Mutational analysis of a nanobody against the Thoeris protein ThsB TIR-like domain

The site on this bacterial ThsB TIR-like domain poses a problem of mixed chemistry. Its helices and loops place aliphatic and aromatic side chains beside acidic, basic and amide groups, so a binder has to cover nonpolar surface while accommodating the polar groups around it. All structures and outcomes described here are computed from models of the binding interface, and none is measured.

Target sequence: MTTPNIFISHRWAYADDYDKLVDKFEEYSFSYLDYSVPINDPLDEDKTNKIKIALKEQIRQCNYLIIFANMAMANSYWCKYEIEVATHFNKPILSIKPHGYAGNIPTFIQNADTEGGPVGFNTPAIIRKICNKLDHPIPSGV

Starting nanobody (VHH) sequence: EVQLVESGGGVVQPGGSLRLSCVASRITVSDNNMAWYRQTPGNQRDWLATIYLAGVTDYADSVKGRFTVSRDNAKNTVYLQMNSLRPEDTALYYCRDLQHHYWGQGTLVTVSS

Computed backbone of the complex, before any changes:
């Protein structure tokens, strides 16, 4: 039984929601490999091309992609690219509403979601969705 | 359990160079995203550089052009080459396995006259 390869779309400058999710995954003993590429949005075309290679390869290898359903992520150059690549490879995409987020849920993210989201930030429910999709055992206590 | 052991830290004058090493066990560095961070007392760990699976690298603005991350797959080791060191680079430097979220113990770099 293989450990899930999960790509969590985030930018290191906006990593609070990512950090909360990773902490919660650890709290619930959810075993996964983090295939994320947490790069800030680019200013340089040359670096953009090199990063696209890394993103494409890591998304190709992932089993499941998580995105955060807020306007900052919808406007992120890399978040848009990651969604395009994940859609091209037919990867499951689940969007999560950040804790306390009261803004509009971006249409672009809603349209990209393949897994019945956007869902609230409820970690046991998120783990169950991933495990059920990938036919992976649900950790005890979830 | 993954183990990451950093070495190569020390005292160096401004403008000097150091090469840090991170030897990994129970993972293969070429199959993982590997990163370097640093931490000064009372502050969060700051990301510096990452080497991704395909060998592509990325750097924080504060170190671009001065630091280079690389790896030697035969030695299962990730390196951080630090050039043109400044007093502001004084910190505890950590290697991190971004896929498993494991940290090494850190190696101290002091840049002073």

Residues are numbered sequentially along each chain, without an antibody numbering scheme. In the starting model, the nanobody's CDR3 lies along target residues 32 to 35, its CDR2 meets target residues including Val37, Lys50 and Gln58, and its framework Trp47 rests on target Trp12. Each variant is made from and compared with the parent, the best design up to that point. Mutations are always in the binder.

The first variant changes leucine 98 to arginine in CDR3, where the leucine only grazes target Asp34. When this mutation is introduced, predicted binding improves greatly, and the variant becomes the parent. Arg98 packs on target Pro38, and the interface rearranges. Binder Leu53 gains contact with target Tyr35 and a backbone hydrogen bond to target Gln58, and binder Ala54 meets target Glu57. Binder Asn33 loses its hydrogen bond to the target Ser36 backbone, while binder Tyr52 and Asp58 leave target Ile39. The longer side chain may reach surface that leucine cannot and so favor a better seating of the loops.

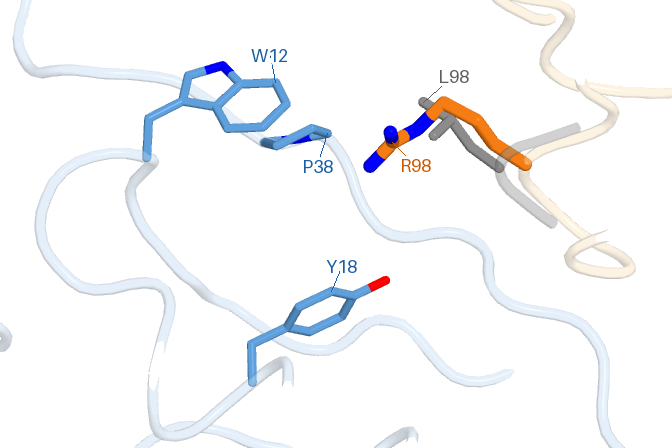
Leucine 98 to arginine near target Trp12, Tyr18 and Pro38, with the old side chain gray, the new one orange and target residues blue. Only one of the repeated predictions is pictured each time, with dashes for its possible hydrogen bonds; the description keeps to bonds found in a majority of the models.

Glutamine 99 to histidine alters a CDR3 residue that packs on target Asp34 and Tyr35 and forms a backbone-to-backbone hydrogen bond with Asp34. In a word, the predicted effect is unfavorable, and the parent stays. His99 keeps all of these contacts and adds target Leu33, so the contacts do not explain the decline.

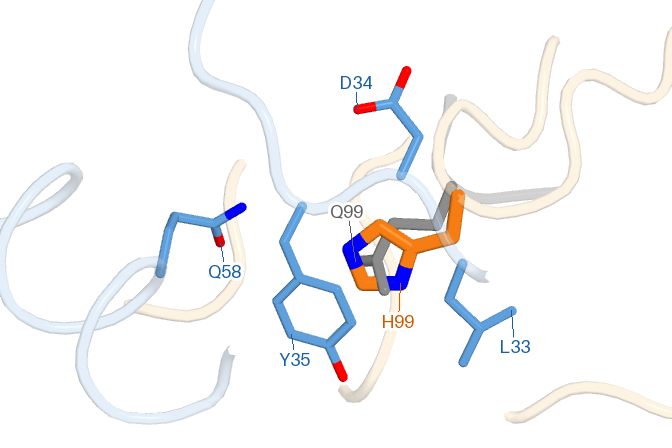
Glutamine 99 to histidine, with target Leu33, Asp34, Tyr35 and Gln58.

Asparagine 33 to threonine changes a CDR1 residue that, in the parent, hydrogen bonds to target Gln58. The variant is a comparable predicted hit and is not carried forward. Thr33 makes a hydrogen bond to the same residue, which suggests that one small polar group can stand in for another here.

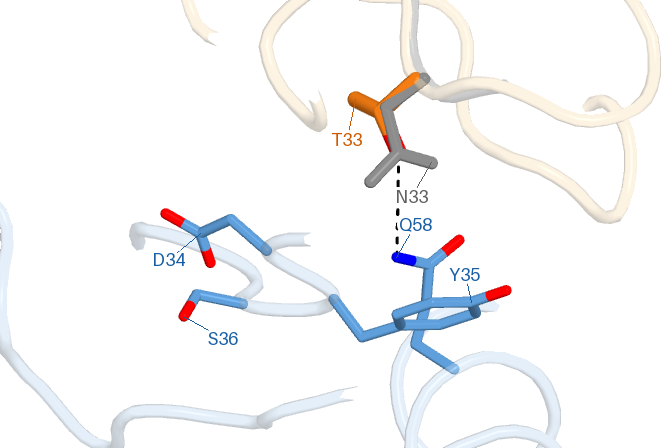
Asparagine 33 to threonine, with target Asp34, Tyr35, Ser36 and Gln58.

Asparagine 33 to serine puts a still smaller residue opposite target Gln58. In terms of predicted binding, this variant is on par with the parent, which is retained. Ser33 makes only marginal contact with Gln58, so the hydrogen bond from this position appears to contribute little.

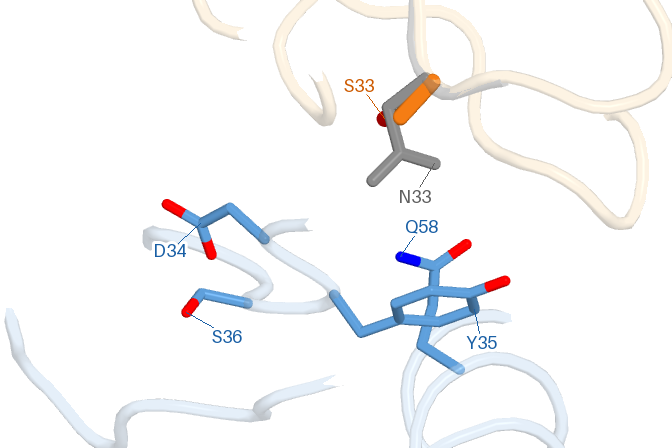
Asparagine 33 to serine, with target Asp34, Tyr35, Ser36 and Gln58.

Aspartate 58 to asparagine removes the charge from a CDR2 residue that forms a salt bridge with target Lys47 and packs on target Ile51. The variant is expected to bind far less avidly than the parent and is dropped. Asn58 loses both contacts and only brushes target Pro38 and Ile39, and the backbone hydrogen bond from binder Leu53 to target Gln58 also disappears. Because the two side chains are nearly the same size, the lost charge is the likely cause.

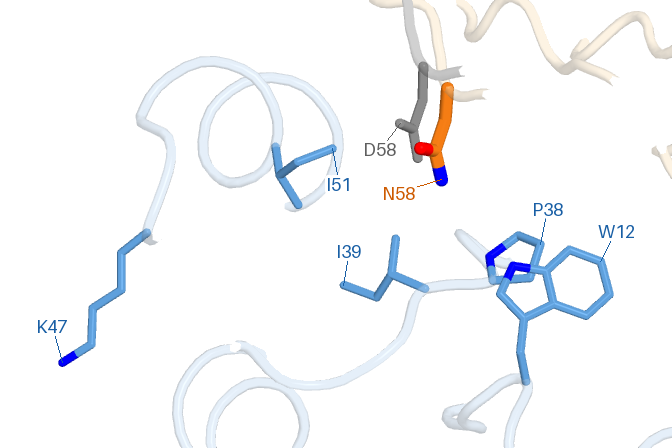
Aspartate 58 to asparagine, with target Trp12, Pro38, Ile39, Lys47 and Ile51.

The next variant combines asparagine 33 to glycine with threonine 57 to arginine. Asn33 hydrogen bonds to target Gln58, whereas Thr57 in CDR2 has no consistent target contact. When the pair is introduced, predicted binding declines sharply, and neither mutation is kept. The model gives no reliable placement of the binder. Glycine may loosen CDR1, or arginine may disturb CDR2, but their effects cannot be separated.

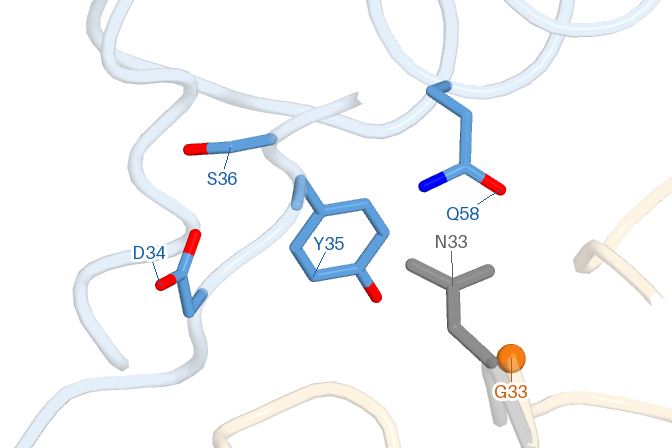
Asparagine 33 to glycine, with the variant superimposed on the parent's pose beside target Asp34, Tyr35, Ser36 and Gln58.

Valine 56 to leucine lengthens a CDR2 side chain that packs on Lys50, Ile53 and Ala54 of a target helix. Put briefly, the prediction is much worse, and the valine stays. The binding mode becomes uncertain. Both residues are hydrophobic, so the problem is probably shape, with the compact valine fitting against the helix where leucine does not.

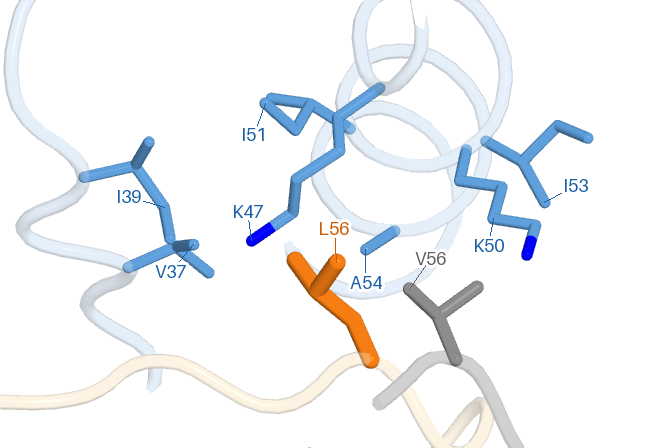
Valine 56 to leucine, with target Val37, Ile39, Lys47, Lys50, Ile51, Ile53 and Ala54.

Threonine 57 to tyrosine places an aromatic ring at a position with no stable target contact. The result is a far weaker predicted hit, and the parent is unchanged. No dependable complex emerges, and lost side-chain contacts cannot account for this. Threonine may support the local structure that presents binder Val56 and Asp58 to the target.

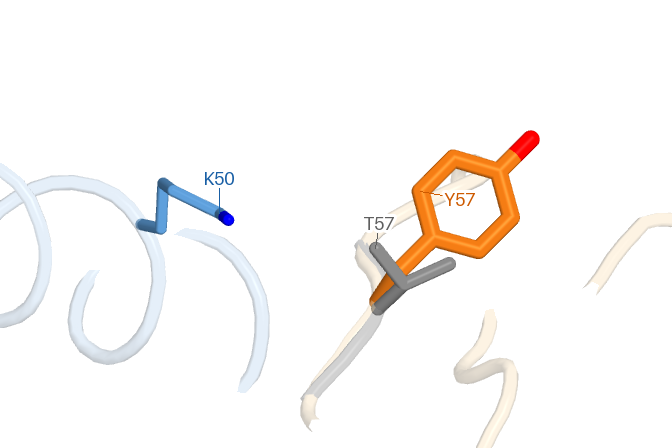
Threonine 57 to tyrosine, with the variant superimposed on the parent's pose near target Lys50.

Arginine 98 to histidine replaces the residue that packs on target Pro38. For predicted binding, the variant is far inferior to the parent and is set aside. Its position on the target is poorly defined. Histidine, like the original leucine, is shorter than arginine and lacks a firm positive charge, so reach, charge or both may matter.

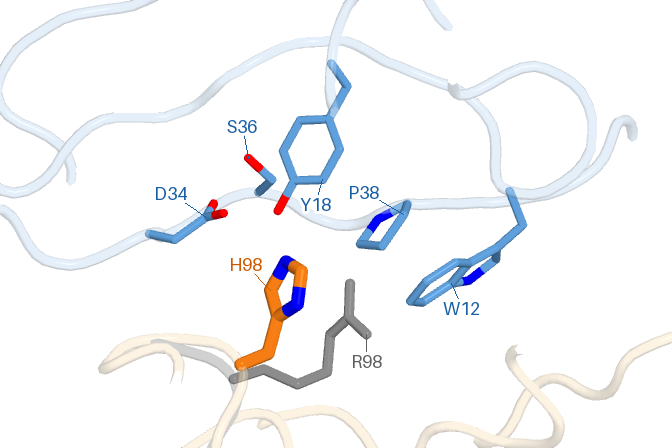
Arginine 98 to histidine, with target Trp12, Tyr18, Asp34, Ser36 and Pro38.

Asparagine 33 to tyrosine enlarges the residue that hydrogen bonds to target Gln58. This variant is likely to bind much less avidly than the parent and is not kept. The model cannot place it with confidence. Since threonine and serine are tolerated, the ring is probably too large for the available space.

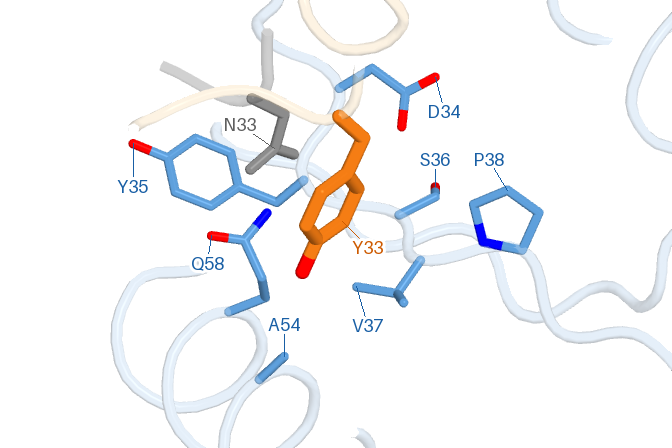
Asparagine 33 to tyrosine, with target Asp34, Tyr35, Ser36, Val37, Pro38, Ala54 and Gln58.

Tyrosine 52 to glutamate changes a CDR2 residue that packs on target Val37 and Ala54. With this mutation, computed binding falls steeply, and the tyrosine is retained. No well-defined pose is found. A carboxylate is costly to bury and presumably suits this nonpolar patch poorly.

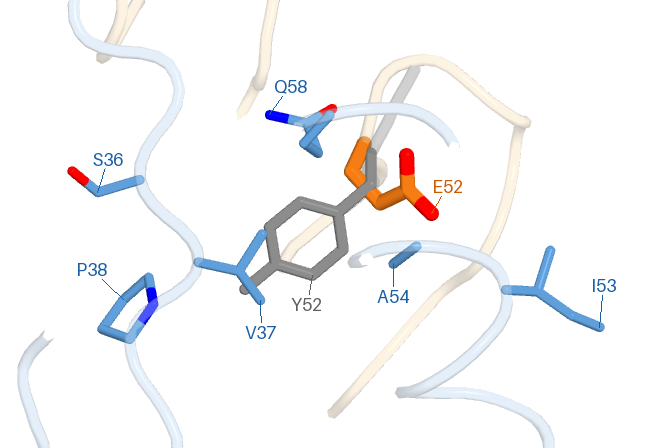
Tyrosine 52 to glutamate, with the variant superimposed on the parent's pose beside target Ser36, Val37, Pro38, Ile53, Ala54 and Gln58.

Tyrosine 52 to methionine offers target Val37 and Ala54 a flexible nonpolar chain in place of the ring. In short, the prediction is far poorer, and the parent stands. The placement is again unreliable. Together with the glutamate result, this suggests that hydrophobicity alone is insufficient and that the broad, rigid shape of tyrosine matters.

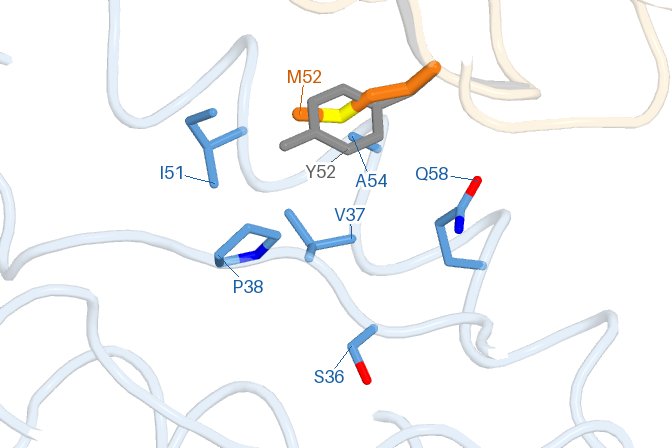
Tyrosine 52 to methionine, with the variant superimposed on the parent's pose beside target Ser36, Val37, Pro38, Ile51, Ala54 and Gln58.

Histidine 100 to arginine alters a CDR3 residue that packs on target Leu33. The variant is a stronger predicted hit and becomes the parent. Arg100 still packs on Leu33, and binder Gln99 now touches that leucine too. The long chain and flat guanidinium group may cover it more effectively.

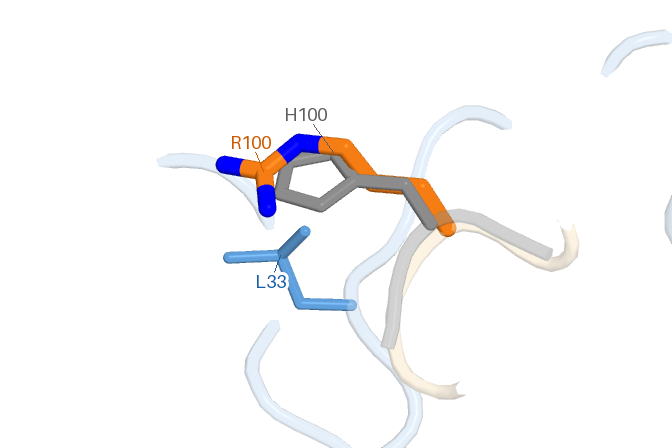
Histidine 100 to arginine, with target Leu33.

Another variant pairs aspartate 58 to serine with arginine 98 to leucine. Asp58 contacts target Lys47 and Ile51, and Arg98 packs on target Pro38. In predicted binding, the pair leaves the binder far below the parent and is discarded. Ser58 has no lasting contact, and Leu98 only skims target Asp34. Binder Tyr52 gains a hydrogen bond to the target Pro38 backbone, binder His101 trades a hydrogen bond to target Tyr32 for packing, and binder Gln99 leaves target Leu33. Earlier variants show both positions to be sensitive, so the loss cannot be assigned to either alone.

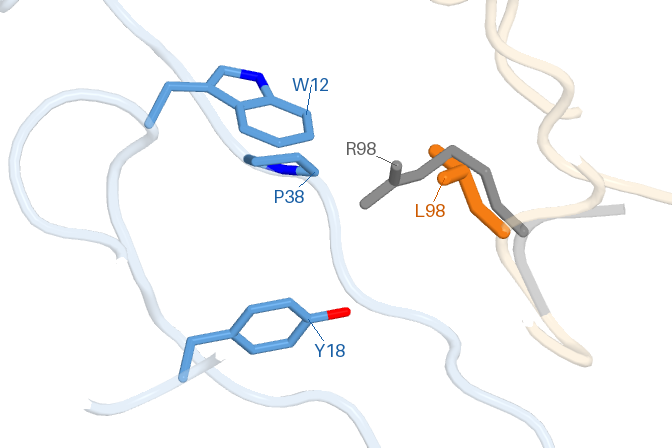
Arginine 98 to leucine, with target Trp12, Tyr18 and Pro38.

Arginine 100 to lysine keeps the positive charge on the residue that packs against target Leu33. The variant is expected to bind less avidly than the parent, so arginine remains. Lys100 also packs on Leu33, and the contacts do not reveal the difference. Charge alone seems insufficient, which points tentatively to the shape of the guanidinium group.

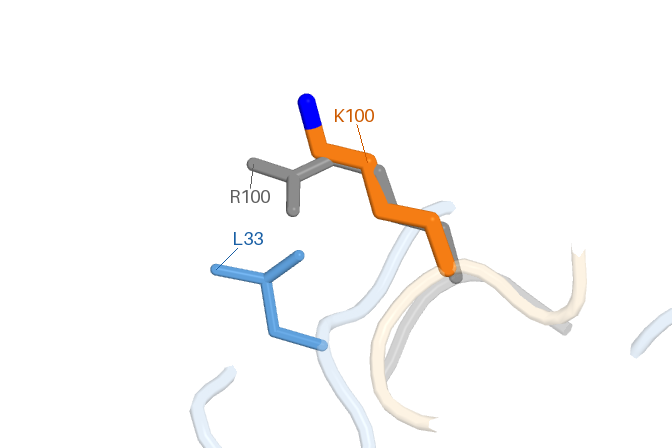
Arginine 100 to lysine, with target Leu33.

Asparagine 33 to threonine is next combined with leucine 53 to isoleucine. Asn33 hydrogen bonds to target Gln58, while Leu53 in CDR2 packs on target Tyr35 and Gln58 and makes a backbone hydrogen bond to the latter. When both are introduced, predicted binding improves, and both are kept. These contacts persist, Ile53 additionally reaches target Gln61, and binder Tyr52 gains packing on target Gln58. Threonine alone is neutral in an earlier parent, so a closer fit by isoleucine is a plausible explanation, although that mutation is not tested separately.

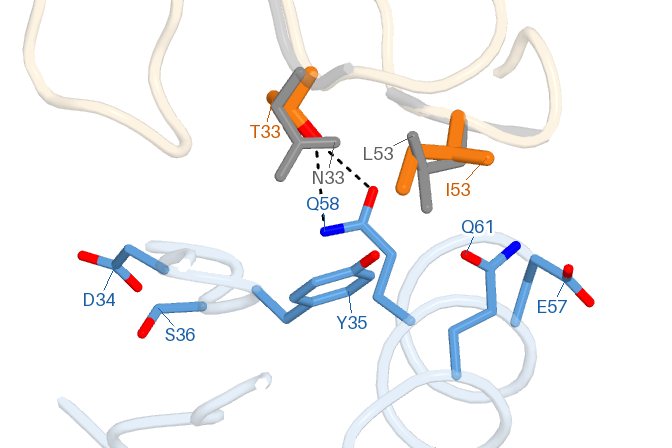
Leucine 53 to isoleucine and asparagine 33 to threonine, with target Asp34, Tyr35, Ser36, Glu57, Gln58 and Gln61.

This variant is the best design overall. It differs from the start by Thr33, Ile53, Arg98 and Arg100, has a confidently modelled interface, and is predicted to bind far better than the starting nanobody.

Final sequence: EVQLVESGGGVVQPGGSLRLSCVASRITVSDNTMAWYRQTPGNQRDWLATIYIAGVTDYADSVKGRFTVSRDNAKNTVYLQMNSLRPEDTALYYCRDRQRHYWGQGTLVTVSS

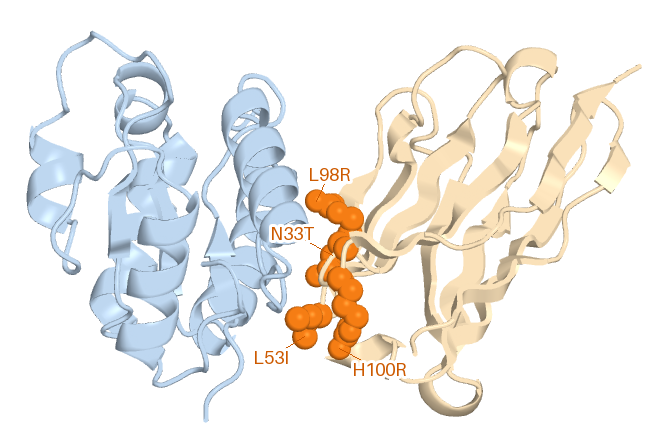
The whole final complex, with the target pale blue, the binder pale orange and the side chains that differ from the start as orange spheres.

The predictions favor a binder that holds the target loop from Leu33 to Pro38 and the helix from Lys50 to Gln61 together. In CDR3, they favor arginine at 98 against target Pro38, glutamine at 99 along target Asp34 and Tyr35, and arginine at 100 over target Leu33. In CDR2, they favor tyrosine at 52 on target Val37 and Ala54, isoleucine at 53 near target Tyr35, Gln58 and Gln61, and a compact valine at 56 against the helix. Binder position 33 accepts a small polar residue. Aspartate is preferred at binder position 58, although its earlier salt bridge to target Lys47 is not evident in the final model, where binder Lys64 brings a like charge close to that lysine. Binder Trp47 on target Trp12 and binder His101 on target Val22 and Asp34 also form part of the interface but are not varied.

The models disfavor bulky residues at binder positions 33 and 57, a longer side chain at 56, loss of the ring at 52 and loss of the negative charge at 58. They also disfavor leucine or histidine at 98, histidine at 99, and histidine or lysine at 100. Even conservative mutations can lower predicted binding, so this site appears to select for side-chain shape as well as chemical class.